# Tuning a nanobody against diaminopimelate epimerase

The starting design is a 114-residue nanobody that the modelling cannot seat with confidence on its target, a diaminopimelate epimerase from Lachnospiraceae. Every structure and binding verdict here is a computed prediction, not a measurement.

Target: MARQIIFHKYQGTENGFLIYDIRKNGGEMNDGLLHMIQSRNFGMDLDGILVGPYLIDGSLKMKLLDRQGNEVSMKKESADVPVSYMKEAGYLPGECPQMEQRPEKIYCWC

Starting nanobody: QVQLVESGGGLVQVGGSLRLSCVVSGSISSLQFMGWYRQAPGKRREMVADIIFTGNTFYAGSVKGRFTISRDNAKKTSYLQMNNVKPEDTGVYYCRLQSSGDYWGQGTQVTVSS

Co-folded model of the target and the binder:
Amino acid sequence: MARQIIFHKYQGTENGFLIYDIRKNGGEMNDGLLHMIQSRNFGMDLDGILVGPYLIDGSLKMKLLDRQGNEVSMKKESADVPVSYMKEAGYLPGECPQMEQRPEKIYCWC
Amino acid sequence: QVQLVESGGGLVQVGGSLRLSCVVSGSISSLQFMGWYRQAPGKRREMVADIIFTGNTFYAGSVKGRFTISRDNAKKTSYLQMNNVKPEDTGVYYCRLQSSGDYWGQGTQVTVSS
């Protein structure tokens, strides 16, 4: 039976991301899921896929992957997106900043 | 030096219950994830449950509603309560601590018999 996979879709005025939460999905992103993402149109052009959260060097962070699955640096203009997601999802304390567009949940069967 | 010691593994009948424990020794930061992973023969290690420093919990779909992760920060211990176990729950269960480093226990065998 196919497993249900949860993505969160963020679309701002100048950026768009899929968010793959490794806790909610019960595991790491894999090549099969990446291939599925590359083969589908999620109603937007994507700047990348945010994966995580991970605890890196004492800080909670999300990795940004390009369409090929390579880790790339987050643009300064988009740096608030992973933090806002982590606050809304309950990983970080504090108030969720106002966002132009809230992430929406997308269910996929793989 | 951070060390993780699992206990509580063993043989359990289908439909039964088992409680796993993982005690952490050494110094750890307040920012941590404590989790349980499992590996069946010939399969990749998979996440079972995770509990983060805010108290929020996360579960693999295959165990949601049957397993419960909890922790006792004073004892630096995480627990995995396994209820209504199924044959597919058989495997080696590993405790994981993500803190300033990424640490794994040695693993404890859980075998579900019919």
């Amino acid at each position: 039976m196919a497993r249900q996979i949860i993505f969160h879709k963020y679309q701002g005025t100048e950026n768009g991301f899929l968010i793959y939460d490794i806790r909610k999905n019960g595991g790491e992103m894999n090549d099969g899921l990446l291939h599925m993402i590359q083969s589908r149109n999620f109603g937007m052009d994507l700047d990348g896929i945010l994966v995580g959260p991970y605890l890196i060097d004492g800080s909670l962070k999300m990795k940004l992957l390009d369409r090929q699955g390579n880790e790339v640096s987050m643009k300064k203009e988009s740096a608030d997106v992973p933090v806002s997601y982590m606050k809304e999802a309950g990983y970080l304390p504090g108030e969720c900043p106002q966002m132009e567009q809230r992430p929406e949940k997308i269910y996929c069967w793989c | 030096q951070v060390q993780l010691v699992e206990s509580g593994g063993g043989l359990v009948q289908v439909g039964g219950s088992l409680r796993l424990s993982c005690v952490v020794s050494g110094s750890i930061s307040s920012l941590q994830f404590m989790g349980w992973y499992r590996q069946a023969p010939g399969k990749r290690r998979e996440m079972v449950a995770d509990i983060i420093f805010t108290g929020n919990t996360f579960y693999a779909g295959s165990v949601k509603g049957r397993f419960t992760i909890s922790r006792d920060n004073a004892k630096k211990t995480s627990y995995l309560q396994m209820n209504n176990v199924k044959p597919e729950d058989t495997g080696v269960y590993y405790c994981r601590l993500q803190s300033s480093g990424d640490y794994w226990g040695q693993g404890t065998q859980v075998t579900v018999s019919s």

Numbering runs sequentially along each chain rather than by an antibody scheme, and residues are the nanobody's unless marked as the target's. Each step mutates the reference, meaning the best design so far.

## Step 1: D50T, I52V and N56E

These CDR2 residues have no known partners, since the starting placement is uncertain. Is mutating them bad news for binding? Yes, predicted binding weakens. The variant's placement is also uncertain, so contacts cannot explain why.

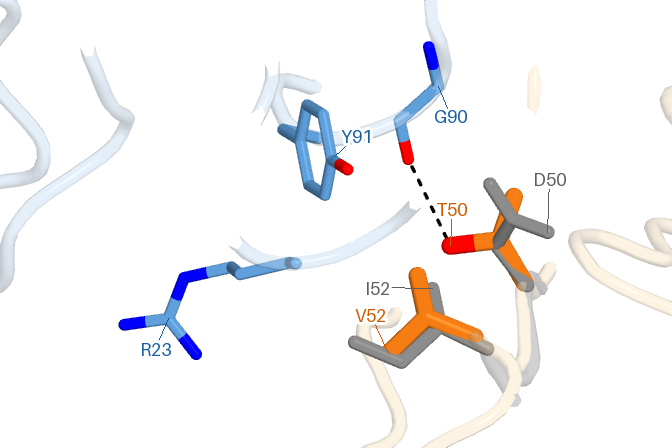
I52V and D50T near target R23, G90 and Y91, with the reference overlaid on the variant's pose, old side chains gray, new ones orange and target residues blue. Throughout, dashed lines are the polar contacts of just the one model drawn; the discussion ignores those that don't recur across predictions.

## Step 2: F33Y, F53I and F58H

Is there a penalty for replacing three phenylalanines, one in CDR1 and two in CDR2? Yes, a penalty is predicted. Neither design docks convincingly, leaving the cause open.

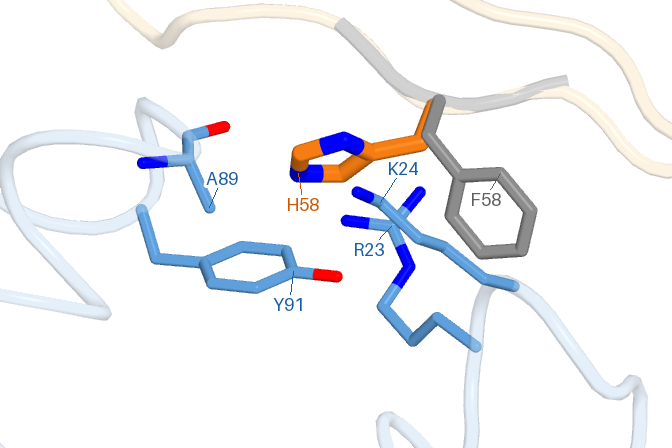
F58H near target R23, K24, A89 and Y91, with the reference overlaid on the variant's pose.

## Step 3: Y59D and S99V

CDR2 gains an acid and CDR3 a branched hydrophobic residue. Is the effect on affinity positive, negative or null? The computed effect is negative, again without dependable contacts to interpret.

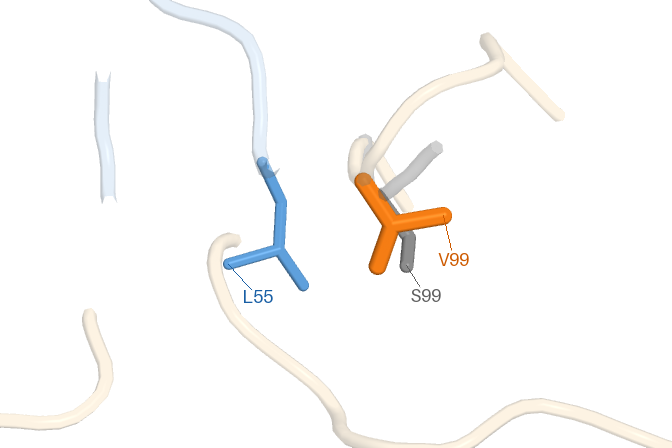
S99V near target L55, with the reference overlaid on the variant's pose.

## Step 4: F33L, Y59G and S99D

With two aromatic rings removed and an acid added, does this variant bind less well than the reference? It is predicted to, and where it sits remains unresolved.

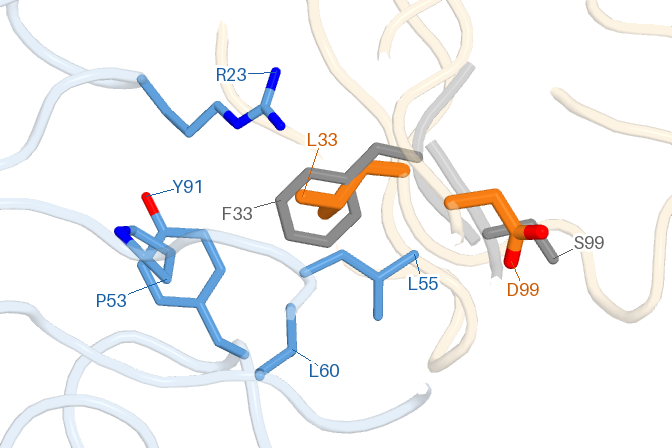
F33L and S99D near target R23, P53, L55, L60 and Y91.

## Step 5: F33Q and Y59F

Position 33 turns polar while position 59 loses its hydroxyl. What happens to affinity? Modelled affinity decreases, with no trustworthy interface to suggest a reason. The starting design remains the reference.

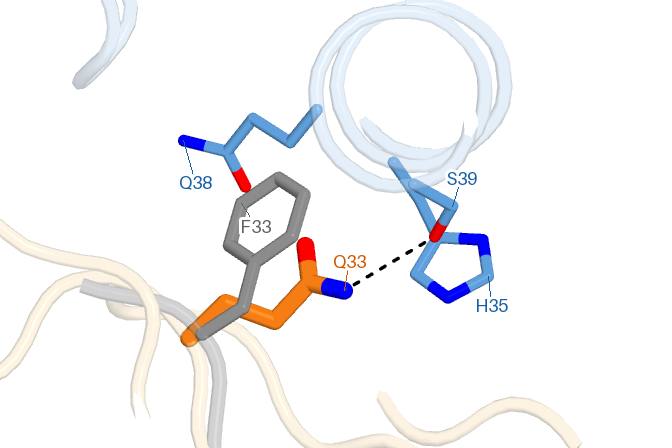
F33Q near target H35, Q38 and S39, with the reference overlaid on the variant's pose.

## Step 6: L31I, I52V and N56V

None of these CDR1 and CDR2 residues has an established contact. Do the mutations spell trouble for binding? No, predicted binding improves greatly, and this becomes the reference.

The nanobody now has a definite seat. V52 rests against target Y91 and V56 against target G90, while I31 brushes target L55, G58 and L60. Compact valines plausibly suit a loop where glycine leaves the backbone accessible. No mutation earns individual credit, though, and I52V also appears in the unsuccessful step 1.

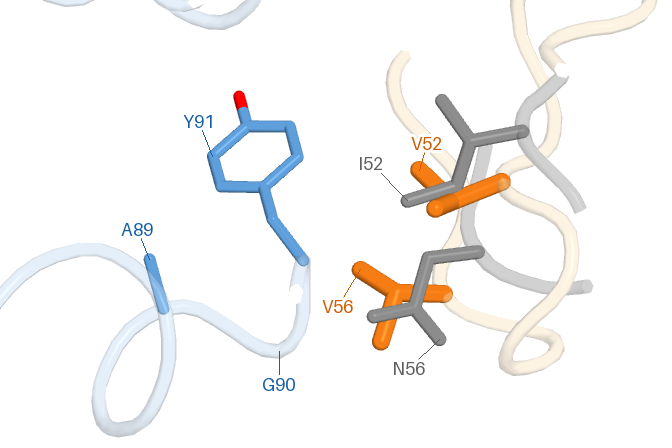
N56V and I52V near target A89, G90 and Y91.

## Step 7: Q98N and S99N

In CDR3, Q98 hydrogen-bonds to target R23, and S99 grazes target L55. Is there any cost to making both asparagine? Yes, a large predicted cost. The placement becomes uncertain again. Asparagine is one carbon shorter than glutamine and may fail to reach the arginine, though S99N could also contribute.

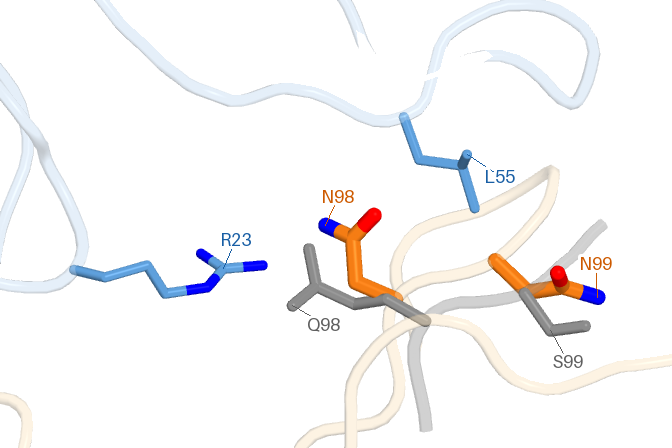
Q98N and S99N near target R23 and L55.

## Step 8: I31L and F33T

I31 lightly meets target L55, G58 and L60, while F33 presses against target R23, L60 and Y91. Do these mutations raise affinity, lower it or leave it alone? They lower predicted affinity sharply, and no reliable pose remains. Threonine may be too polar here, or restoring leucine may undo part of step 6's gain.

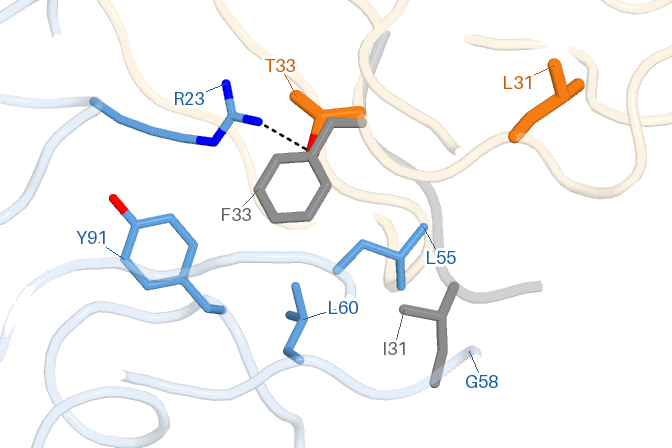
F33T and I31L near target R23, L55, G58, L60 and Y91.

## Step 9: F33V and Q98E

F33 lies against target R23, L60 and Y91, and Q98 hydrogen-bonds to that same arginine. Does this variant bind more weakly than the reference? No, it is predicted to bind better, and both mutations carry forward.

E98 forms a salt bridge with target R23 and leans on target L55. V33 keeps contact with target R23 and L60. Elsewhere, T54 gains packing against target L92, while D50 loses its packing against target R23. Charge pairing is a likely benefit, but it cannot be separated from the smaller side chain at 33.

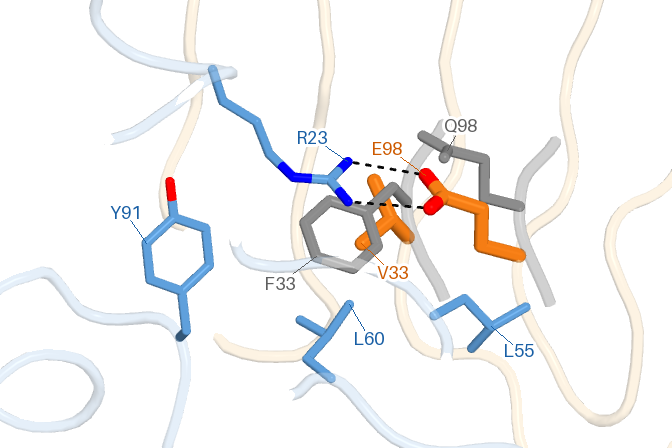
F33V and Q98E near target R23, L55, L60 and Y91.

## Step 10: Q32N and G101N

Q32 sits against target S59, and G101 skims target L55. How does affinity respond to these mutations? The prediction shows no discernible change, so the reference stays.

N32 just reaches target L55, N101 has no stable partner, and E98 loses its packing against target L55. The lost contacts therefore seem to matter little.

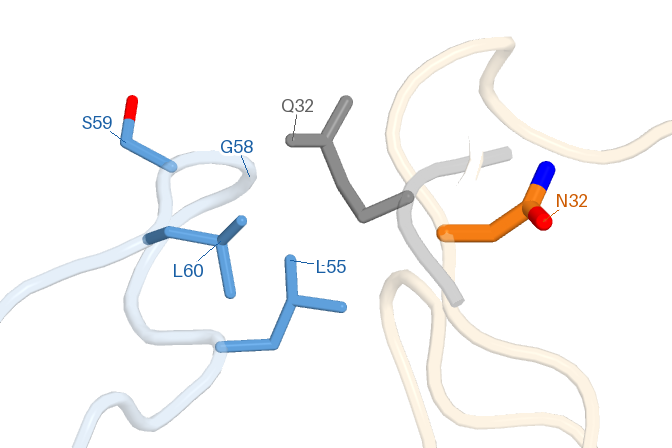
Q32N near target L55, G58, S59 and L60.

## Step 11: D50S, S99Y and G101I

D50 makes a salt bridge with target R23. S99 brushes target L55 and G58, and G101 brushes target L55. Is replacing all three bad news? Yes, predicted binding is far weaker.

S50 and I101 find no lasting contact, Y99 only grazes target L55, and E98 stops packing against that leucine. The lost salt bridge could matter, as could bulk that disturbs CDR3 without adding useful packing.

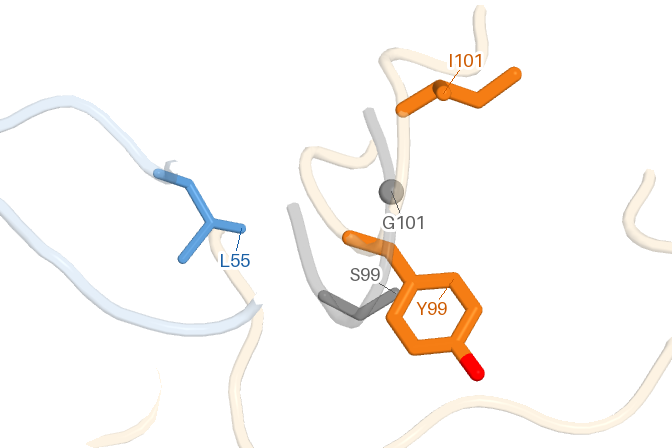
S99Y and G101I near target L55.

## Step 12: S99D and S100T

Both serines lightly touch target G58, and S99 also grazes target L55. Do these mutations carry a binding penalty? Yes, a heavy one is predicted.

Both new residues skim target L55 and G58, while T54 loses its packing against target L92. Aspartate may be costly without a positive partner, but these modest contact changes hardly explain so large a drop.

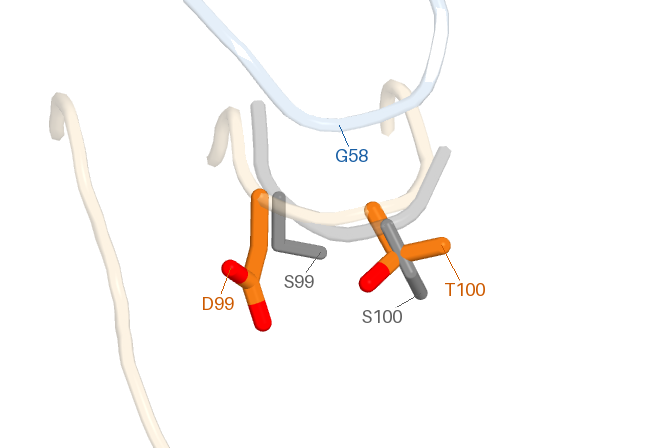
S99D and S100T near target G58.

## Step 13: I31V and D50S

In the current reference, I31 has no persistent contact, while D50 pairs with target R23. Is the effect of these mutations positive, negative or null? The predicted effect is positive, making this the reference.

V31 brushes target L55, G58, S59 and L60, S50 grazes target R23, and framework residue M47 settles against target G26. The salt bridge from position 50 thus appears dispensable, at least alongside V31, perhaps because E98 already pairs with the arginine. This points toward the CDR3 mutations as the problem in step 11.

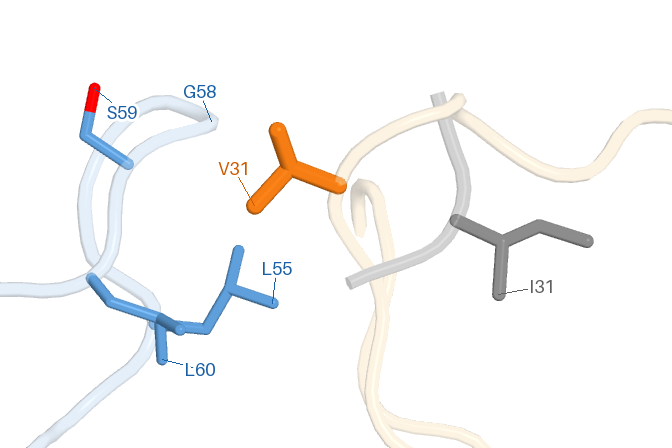
I31V near target L55, G58, S59 and L60.

## Step 14: V33F and M34L

V33 rests on target R23, and M34 has no regular contact with the target. Does this variant bind less well than the reference? Yes, far less well in the model.

F33 reaches target R23, L55, L60 and Y91, but M47 loses its packing against target R23. The ring may crowd the site despite touching more of it. Alternatively, L34, which stays off the target at a normally buried position, may disturb the support beneath CDR1.

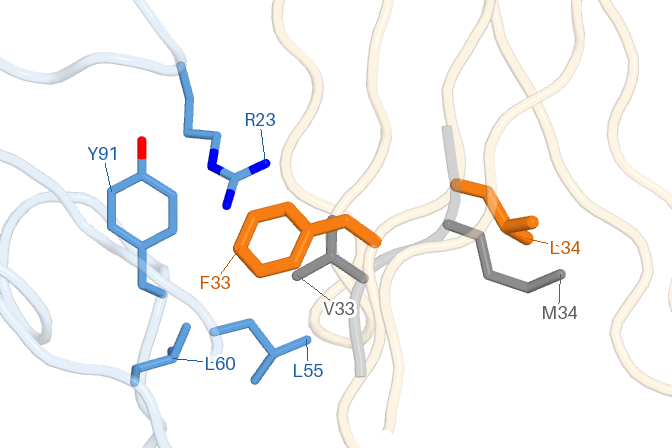
V33F and M34L near target R23, L55, L60 and Y91.

## Step 15: F58V and S99N

F58 spans target R23, K24 and Y91, while S99 skims target L55. What do these mutations do to affinity? Computed affinity falls steeply.

V58 retains only target K24, and N99 still skims target L55. V31 gains packing against target L55 and G58, but M47 loses its hold on target R23, as does F53 on target P93. Valine probably cannot cover the surface that the ring does, although S99N may share the blame.

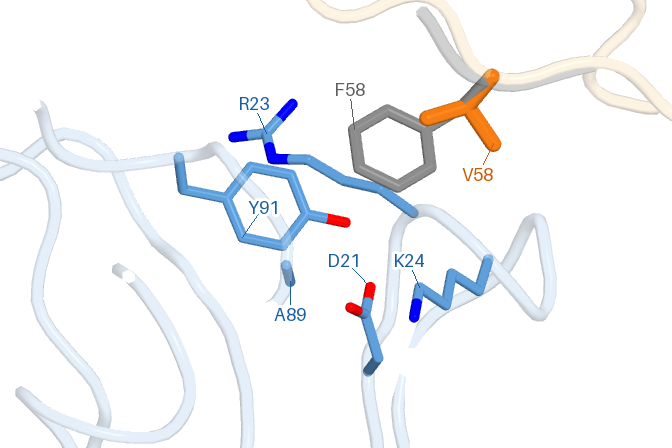
F58V near target D21, R23, K24, A89 and Y91.

## Step 16: F58W and E98Y

F58 contacts target R23, K24 and Y91, while E98 pairs with target R23 and leans on target L55. Are larger side chains here bad news? Yes, predicted binding is much worse, and the nanobody can no longer be placed reliably. Tyrosine removes the charge that complements the arginine, and tryptophan may be too large. Either could be responsible.

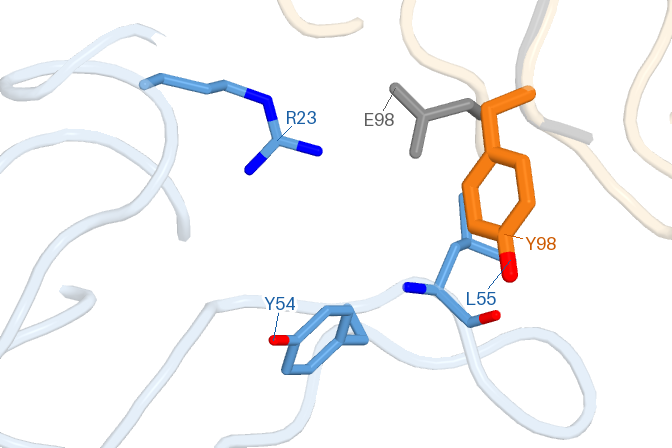
E98Y near target R23, Y54 and L55, with the variant overlaid on the reference's pose.

## The resulting design

The best design is the one from step 13, predicted to bind far better than the start and modelled with a confident interface. It carries L31V, F33V, D50S, I52V, N56V and Q98E.

Final nanobody: QVQLVESGGGLVQVGGSLRLSCVVSGSISSVQVMGWYRQAPGKRREMVASIVFTGVTFYAGSVKGRFTISRDNAKKTSYLQMNNVKPEDTGVYYCRLESSGDYWGQGTQVTVSS

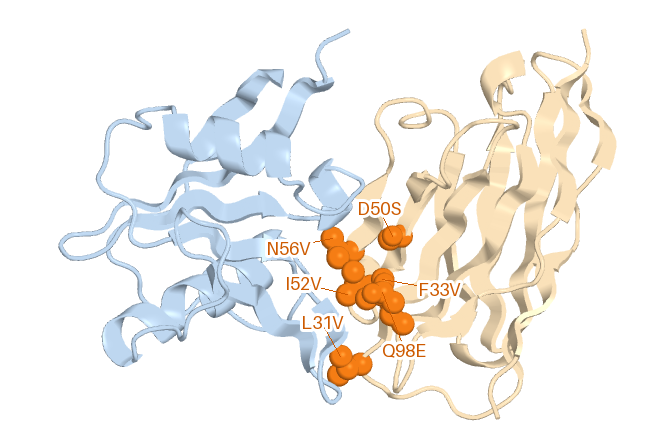
The whole final complex, with the target pale blue, the nanobody pale orange and side chains that differ from the start as orange spheres.

## What this target wants

The predictions favor surrounding target R23 with one well-placed acid and nonpolar packing. E98 supplies the salt bridge, while V33, M47 and F58 lie against the arginine. Valine at 33 and phenylalanine at 58, which also reaches target K24 and Y91, make the favored combination.

Along the target loop from G90 to P93, the models favor compact hydrophobic residues at 52 and 56. F53 adds aromatic packing against target L60 and P93, and the small, polar T54 hydrogen-bonds to the backbone of target G90 while resting on target L92.

The predictions also favor keeping positions 99 and 100 as serines, and every variant that replaces S99 fares worse. They disfavor variants that shorten or neutralize residue 98, resize F58, or restore the ring at 33 together with M34L. Because every step combines mutations, these preferences are inferences rather than isolated effects.